The target is the Peptidase M20 dimerisation domain-containing protein from Penicillium.

Target sequence: MGYTHYFEVKNPKTSEWQTAWSQLVQDVPKIVEAAGIDISGPSLDEDIVTPLLADTKKGIGLNGVGSDGAHETLLIEPKNWEDLNFCKTERKEYDEVVTCVLLRAFMLAPENFSVSSDGYWDEWNEGKDLYQRLWPQDEIRCPLPDEGEEDEVDMVEE

Starting minibinder sequence: ESIADRLYRAFGRPLLFIEVVRDDPELNEVEVIVFYRGREVLDVEARGTPEEIIEQVKEAIKEYFRRHP

This is the structural model for those sequences.
């Protein structure tokens, strides 16, 4: 049984996305520190820890550590277009860091950053809790198109 | 721009790429082989508009990922 999150960036050359991208790069180290779990940057070997990648020109790159903690590197490139982007986490501990990063990108630029997931919104609770610790004044919106936006529309019709 | 060109743009990642093995413009149909981590994992027949074809390939990939760790 796999567990994958999907994302894409629309209109990455706009000032809206470029501003969000710069902020996201600054926020990733904050998320990693607040999570308090073992996080590596990109690596070919799960037992080798590398520096967290968070750079506006090189992108964002992170993984868990070791055979029990690592799976697929989360990689967000500074220019994305119609590519299918994904990160398989196998529900490992670093999943909360991945979901928090994806949620942050969406919150910073909801018109530019699209997210979907094999998980339901209630499976994102660890990522949401991490987000709320860092940005307690933000009102978190559900980034998942079939769970948040449609539910809100249905309630309005009442 | 051909549907094959659009497909190669949409699925050109190091971990995941595709090969278009049949393109039938009279039926608006394609056959796409998907590779993940260097291995053939899917053979997808899709039809419709270019956007519909791309979405069908994306959904097939997502279903494959759900079934495999």

All structures and effects on binding described here come from computational prediction, not from laboratory measurement.

## Step 1: P69S

The starting design is the first template, meaning the best design so far. Its last residue, P69, only grazes target M1, G2, H71, K88 and E90. Going by predicted binding, would I regret ordering P69S?

Result: Probably; predicted binding gets worse. S69 stays at the fringe of the interface, while binder R37 loses its salt bridge to target E72. The local contacts do not explain that loss.

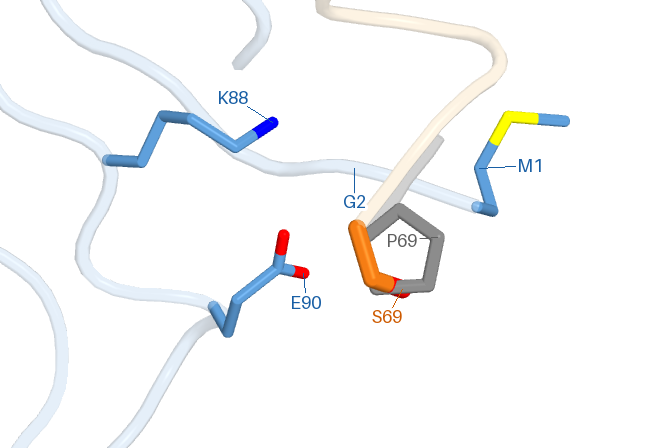
P69S near target M1, G2, K88 and E90, with the old side chain in gray, the new one in orange and target residues in blue. Here and below, any dashes link polar atoms that lie close in one sampled model; the description keeps to bonds found in a majority of the models.

## Step 2: R9N and Y36A

Binder R9, in helix 1, forms a salt bridge with target E82. Binder Y36, in strand 2, hydrogen-bonds to target E72 and rests against F86. Do R9N and Y36A make this a better binder?

Result: No, a far worse one in the prediction, with no reliable placement on the target. Losing either the charge pair or the aromatic ring could be responsible.

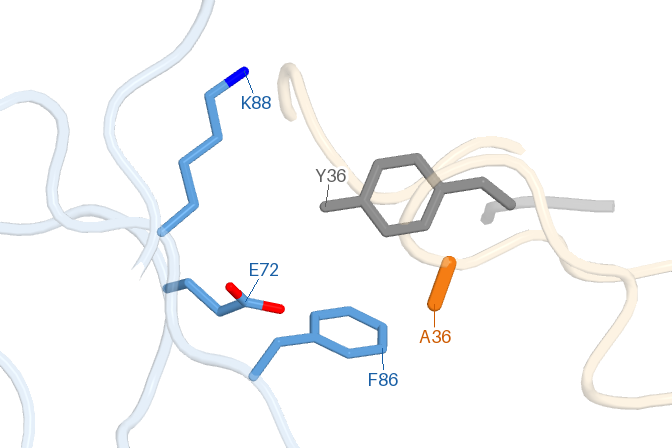
Y36A beside target E72, F86 and K88.

## Step 3: Y36N

Here binder Y36, the partner of target E72 and F86, changes alone. Does Y36N push the predicted affinity up or down?

Result: Down, a long way, and the binding arrangement becomes uncertain. Asparagine can form hydrogen bonds, but it is probably too short to reach target E72 as tyrosine does, and it has no ring to lay against F86.

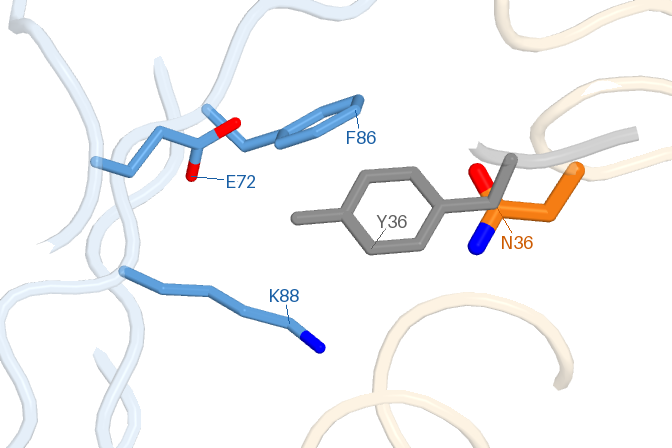
Y36N with target E72, F86 and K88.

## Step 4: A10E and F65V

Binder A10, in helix 1, shares a backbone hydrogen bond with target L84. Binder F65, in helix 2, nestles against target T4, Y6 and F86, and its backbone bonds to K88. Does the variant with A10E and F65V bind less well than the template?

Result: Yes, it is predicted to bind less well, and its contacts cannot be trusted. Valine may be too short for this patch, and it suits helices poorly, but A10E could also contribute.

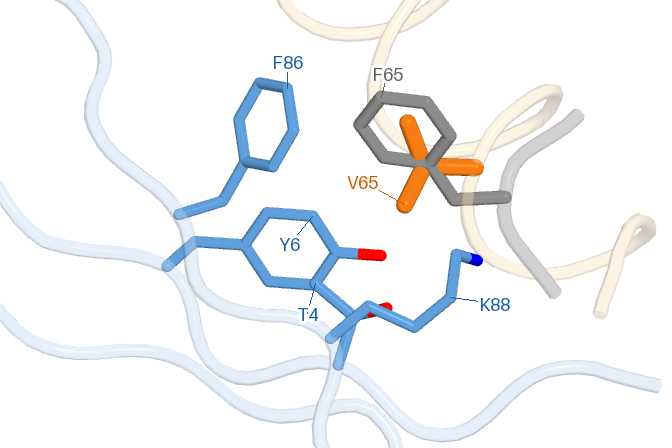
F65V among target T4, Y6, F86 and K88.

## Step 5: R66T

Binder R66, in helix 2, makes a backbone hydrogen bond with target G2 and lies against D118, forming a salt bridge with it. Following R66T, how does the binder compare with the template?

Result: It is expected to bind worse, and no dependable complex emerges. Threonine is short, uncharged and branched near the backbone, so it may give up target D118 and also unsettle the end of the helix.

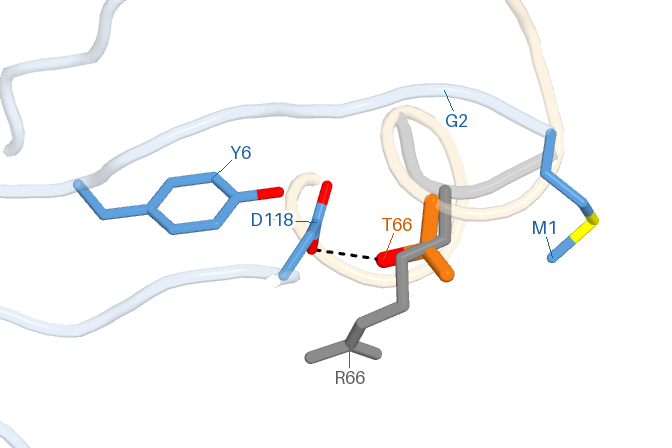
R66T near target M1, G2, Y6 and D118.

## Step 6: A10M, F65K and R66W

Binder A10 bonds to the backbone of target L84, binder F65 covers target T4, Y6 and F86, and binder R66 meets target G2 and D118. Would I regret ordering A10M, F65K and R66W together?

Result: Probably; computed binding gets much worse, with no clear docking position. A lysine charge against the target's aromatic patch is a plausible cause, although the three substitutions cannot be separated.

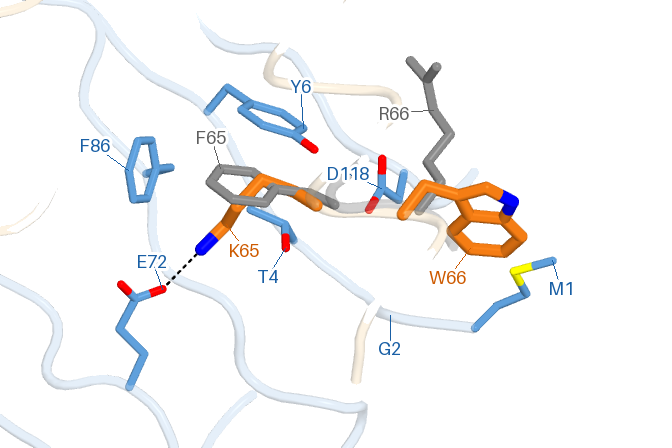
F65K and R66W with target G2, T4, Y6, F86 and D118.

## Step 7: F65M

The ring of binder F65 sits on target T4, Y6 and F86, with its backbone bonded to K88. Does F65M alone make this a better binder?

Result: Yes, it is predicted to, and this variant becomes the template. M65 keeps those contacts and also leans on target K88, while binder R13 gains packing against target N85. A long, flexible, nonpolar side chain probably follows this surface better than a rigid ring.

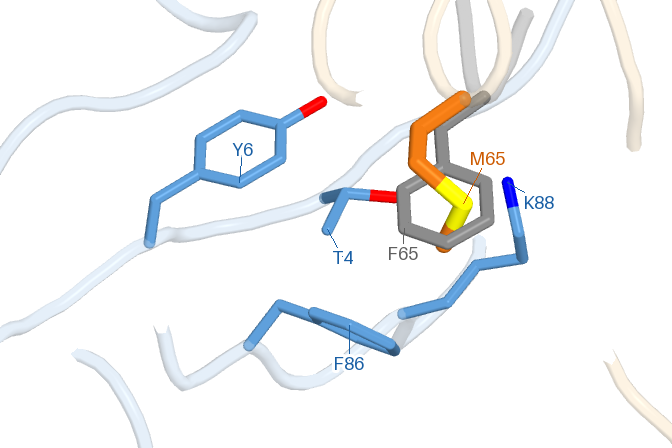
F65M among target T4, Y6, F86 and K88.

## Step 8: R13G and L15R

In the binder loop after helix 1, R13 forms a salt bridge with target E77 and both touches and hydrogen-bonds to N85. Binder L15 lies against target E72. Do R13G and L15R move the predicted affinity up or down?

Result: Up, and both substitutions enter the template. R15 keeps the packing on target E72, adds a salt bridge to it and hydrogen-bonds to the backbone of T73. Binder G13 merely brushes target D83, and binder K58 loses its packing on target L84. The gains at position 15 may outweigh the losses, or glycine may help the loop settle.

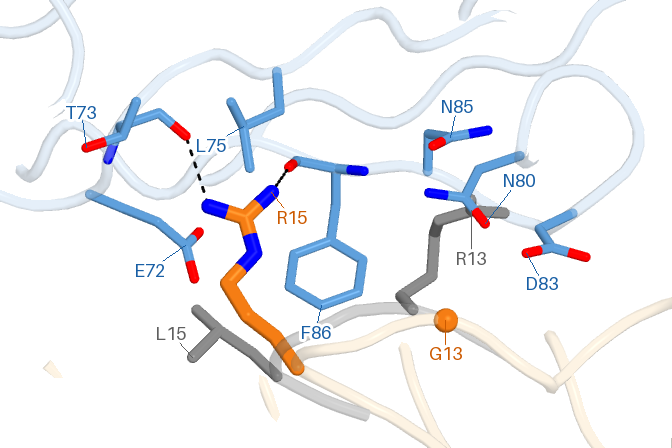
R13G and L15R with target E72, T73, D83 and N85.

## Step 9: K62E

Binder K62, in helix 2, lies along target Y6, makes a backbone hydrogen bond to it and also bonds to S116. Does the K62E variant bind less well than the template?

Result: Yes, far less well by prediction, and its position on the target is unresolved. Glutamate is shorter and oppositely charged, so it probably cannot replace lysine's link to target S116.

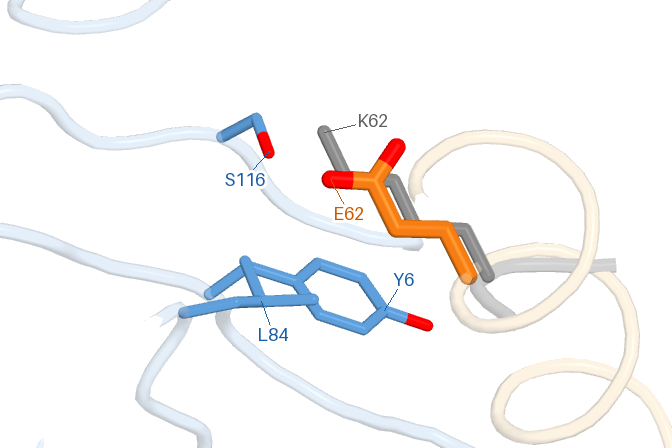
K62E, overlaid on the template's pose, near target Y6, L84 and S116.

## Step 10: R15Y, F17S and E59Q

Binder R15 pairs with target E72 and bonds to the T73 backbone. Binder F17, in strand 1, and E59, in helix 2, have no consistent contact with the target. Following R15Y, F17S and E59Q, how does binding compare with the template's?

Result: It is predicted to be better, and all three substitutions are carried forward. Y15 gives up the salt bridge but keeps the bond to target T73 and spreads across E72, L75 and F86. Binder P14 now meets target N80. Binder S17 and Q59 still make no lasting contact, so tyrosine's broader packing is a plausible explanation, though it is not tested alone.

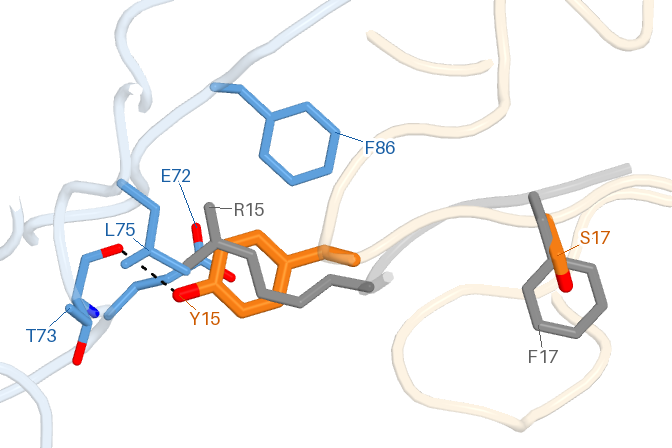
R15Y and F17S with target E72, T73, L75 and F86.

## Step 11: R37M and I61E

Binder R37, in the loop after strand 2, forms a salt bridge with target E72. Binder I61, in helix 2, presses against target L84. Are R37M and I61E an order I would regret?

Result: Probably; modelled binding falls sharply, leaving no credible arrangement to inspect. One substitution removes a charge pair and the other puts a charge beside a leucine, so either could be costly.

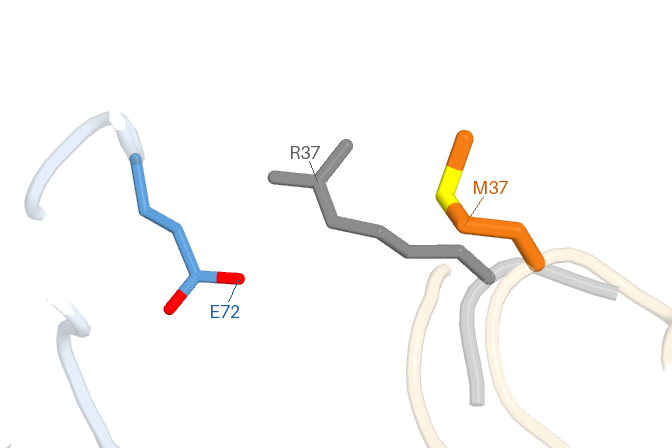
R37M, overlaid on the template's pose, beside target E72.

## Step 12: Y15P, M65L and R66K

Binder Y15 contacts target E72, T73, L75 and F86. Binder M65 covers target T4, Y6, F86 and K88, and binder R66 meets target G2 and D118. Do Y15P, M65L and R66K make a better binder?

Result: No, a much worse one is predicted. P15 retains only target F86, and L65 no longer packs against target T4 or K88, whereas K66 keeps arginine's contacts. Binder P14 loses target L75 and N80, and binder K62 loses target S116, although binder Y36 gains target K88. Reduced packing at positions 15 and 65 seems the likeliest cause, but neither is isolated.

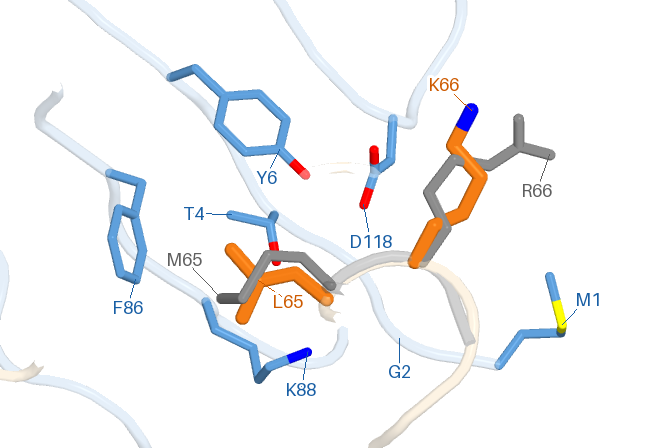
M65L and R66K with target G2, T4, Y6, F86, K88 and D118.

## Step 13: K62L and H68R

Binder K62 engages target Y6 and S116, while H68, in the binder's tail, makes a backbone hydrogen bond to target K88. Which way do K62L and H68R push the expected affinity?

Result: Steeply down, and the complex cannot be modelled with confidence. Leucine's side chain cannot hydrogen-bond to target S116, which fits the reading of K62E, though H68R may share the responsibility.

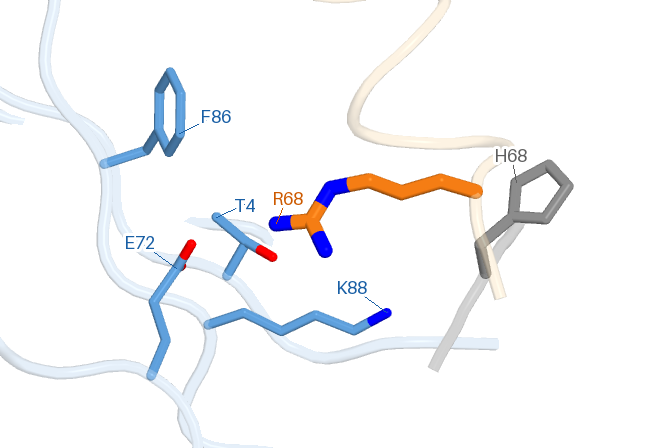
H68R near target T4, E72, F86 and K88.

## Step 14: R37Y

Binder R37 offers a positive charge to target E72 in a salt bridge. Does the R37Y variant bind less well than the template?

Result: Yes, its predicted binding is weaker. Y37 still reaches target E72 through a hydrogen bond, and binder K58 regains packing on target L84. A neutral hydroxyl appears to be a poorer partner for this carboxylate than arginine is.

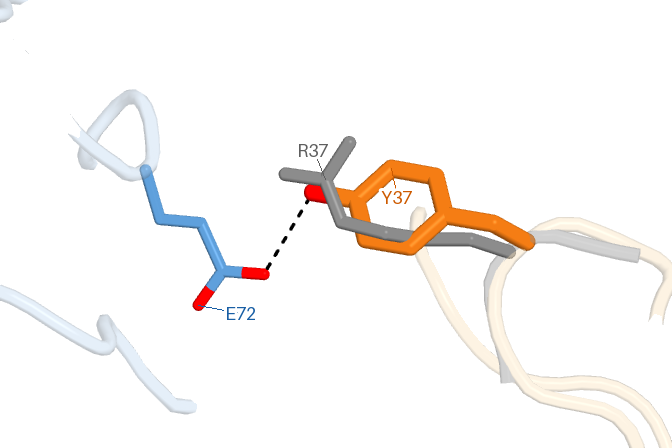
R37Y beside target E72.

## Step 15: A10H

Binder A10 meets target L84 through a hydrogen bond between their backbones. Following A10H, how does the binder compare with the template?

Result: It is predicted to bind comparably, so the template keeps alanine. H10 makes the same bond, which probably explains the tolerance, since that contact uses no side-chain atoms.

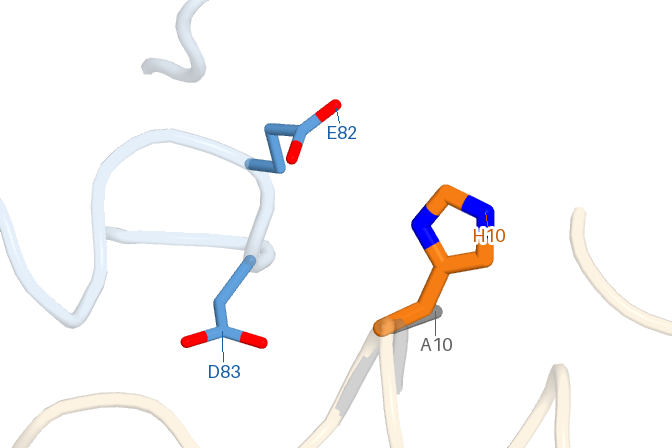
A10H near target E82 and D83.

## Step 16: P14I

P14, in the binder's loop after helix 1, rests on target L75 and N80. As far as binding goes, would I regret ordering P14I?

Result: Not really; predicted binding is about the same, and the template keeps proline. I14 holds both contacts and adds target E77, but binder Y15 loses its hold on target L75. The gain and loss may cancel.

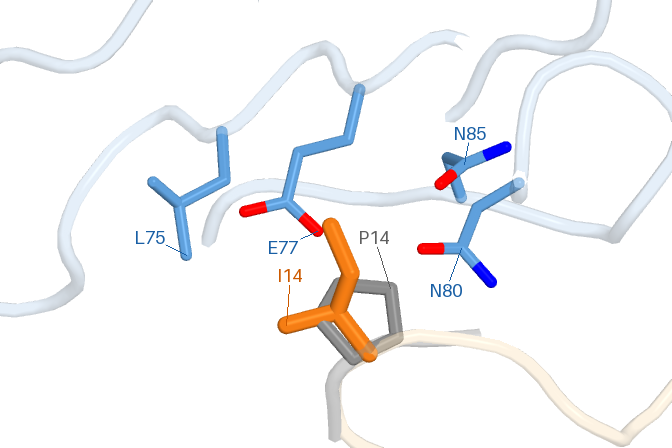
P14I with target L75, E77, N80 and N85.

## Step 17: P14L and I61Y

Binder P14 touches target L75 and N80, and binder I61 sits against target L84. Do P14L and I61Y improve the binder?

Result: No, computed binding is far worse, with no trustworthy placement. Because position 14 tolerates isoleucine, suspicion falls on the bulky tyrosine crowding target L84, but P14L is not ruled out.

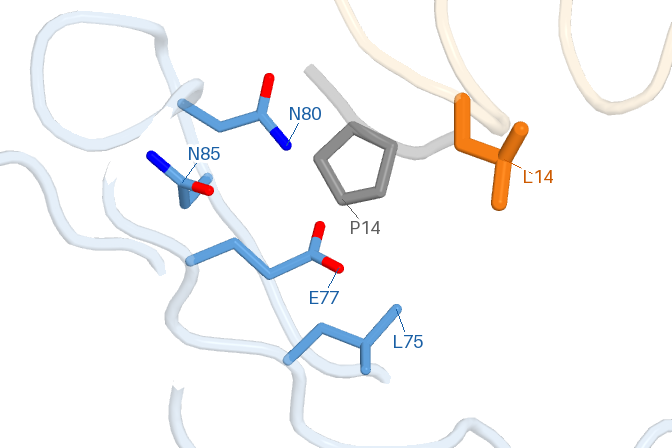
P14L, overlaid on the template's pose, with target L75, E77, N80 and N85.

## Step 18: A10F, F11Y and K58R

Binder A10 bonds to the backbone of target L84, and the neighbouring binder loop residue F11 packs against that leucine. Binder K58, in helix 2, forms a salt bridge with target E8. Do A10F, F11Y and K58R send the modelled affinity up or down?

Result: Far down, and no reliable contacts remain to explain why. All three side chains grow, so crowding around target L84 is one possibility, even though two of the substitutions look conservative.

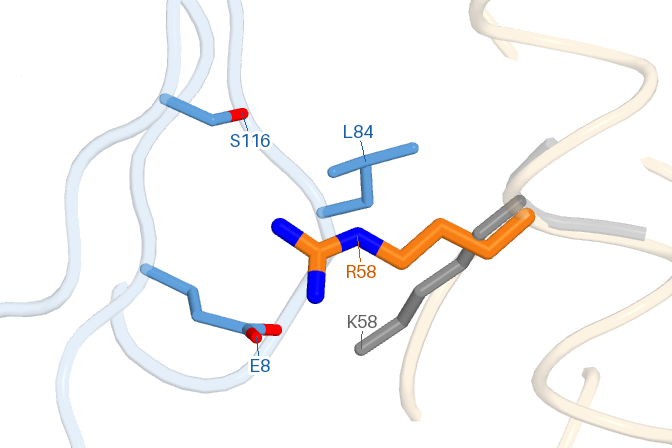
K58R, overlaid on the template's pose, near target E8, L84 and S116.

## Step 19: K62E and R66H

Binder K62 contacts target Y6 and S116, and binder R66 contacts target G2 and D118. Does the variant with K62E and R66H bind less well than the template?

Result: Yes, it is predicted to bind much less well. H66 keeps arginine's contacts, while E62 holds target Y6 but loses S116. Further away, binder P14 loses target N80, and binder Y15 and Y36 lose their hydrogen bonds to target T73 and E72, respectively. K62E alone causes a large predicted drop in step 9, so it may be enough here too.

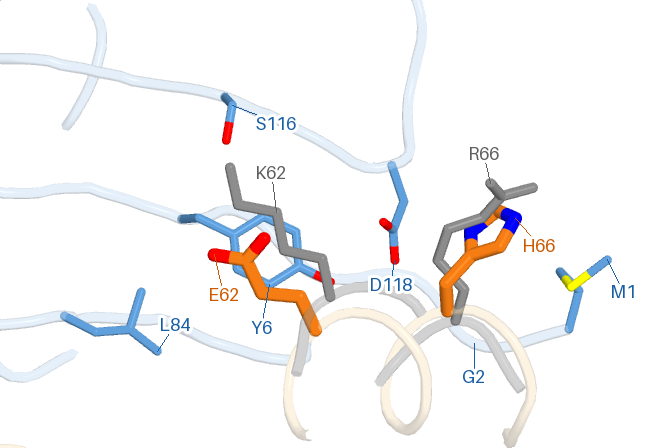
R66H and K62E with target G2, Y6, L84, S116 and D118.

## The final design

The best design overall is the template from step 10, which is predicted to bind far better than the start. It carries R13G, L15Y (by way of arginine), F17S, E59Q and F65M.

Final sequence: ESIADRLYRAFGGPYLSIEVVRDDPELNEVEVIVFYRGREVLDVEARGTPEEIIEQVKQAIKEYMRRHP

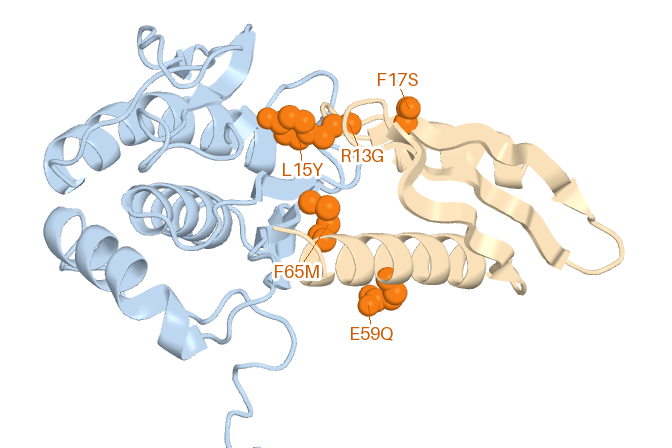
The whole final complex, with the target in pale blue, the binder in pale orange and side chains that differ from the start as orange spheres.

## What this target wants

The predictions favor nonpolar packing around target F86, Y6 and L84, bordered by specific polar contacts. In binder helix 2, methionine is the best residue tried at position 65, where it spans target T4, Y6, F86 and K88. Lysine is favored at 62, reaching target Y6 and S116, and arginine at 66, beside target D118. Binder F11 and I61 cover target L84, binder L16 adds packing on target F86, and binder K58 pairs with target E8, though none of these is tested alone.

Around target E72, the predictions favor tyrosines at binder positions 15 and 36, each combining a hydrogen bond with packing on target F86, and a positively charged arginine at 37. Glycine at 13 belongs to an improved loop, while histidine at 10 and isoleucine at 14 are tolerated without benefit.

The clearest things to avoid, by predicted binding, are shortening binder Y36, reversing the charge of K62, neutralizing R37, and making R66T or P69S. Combined substitutions also argue, less directly, against proline at 15, a charged or bulky residue at 61, and a charged or branched one at 65.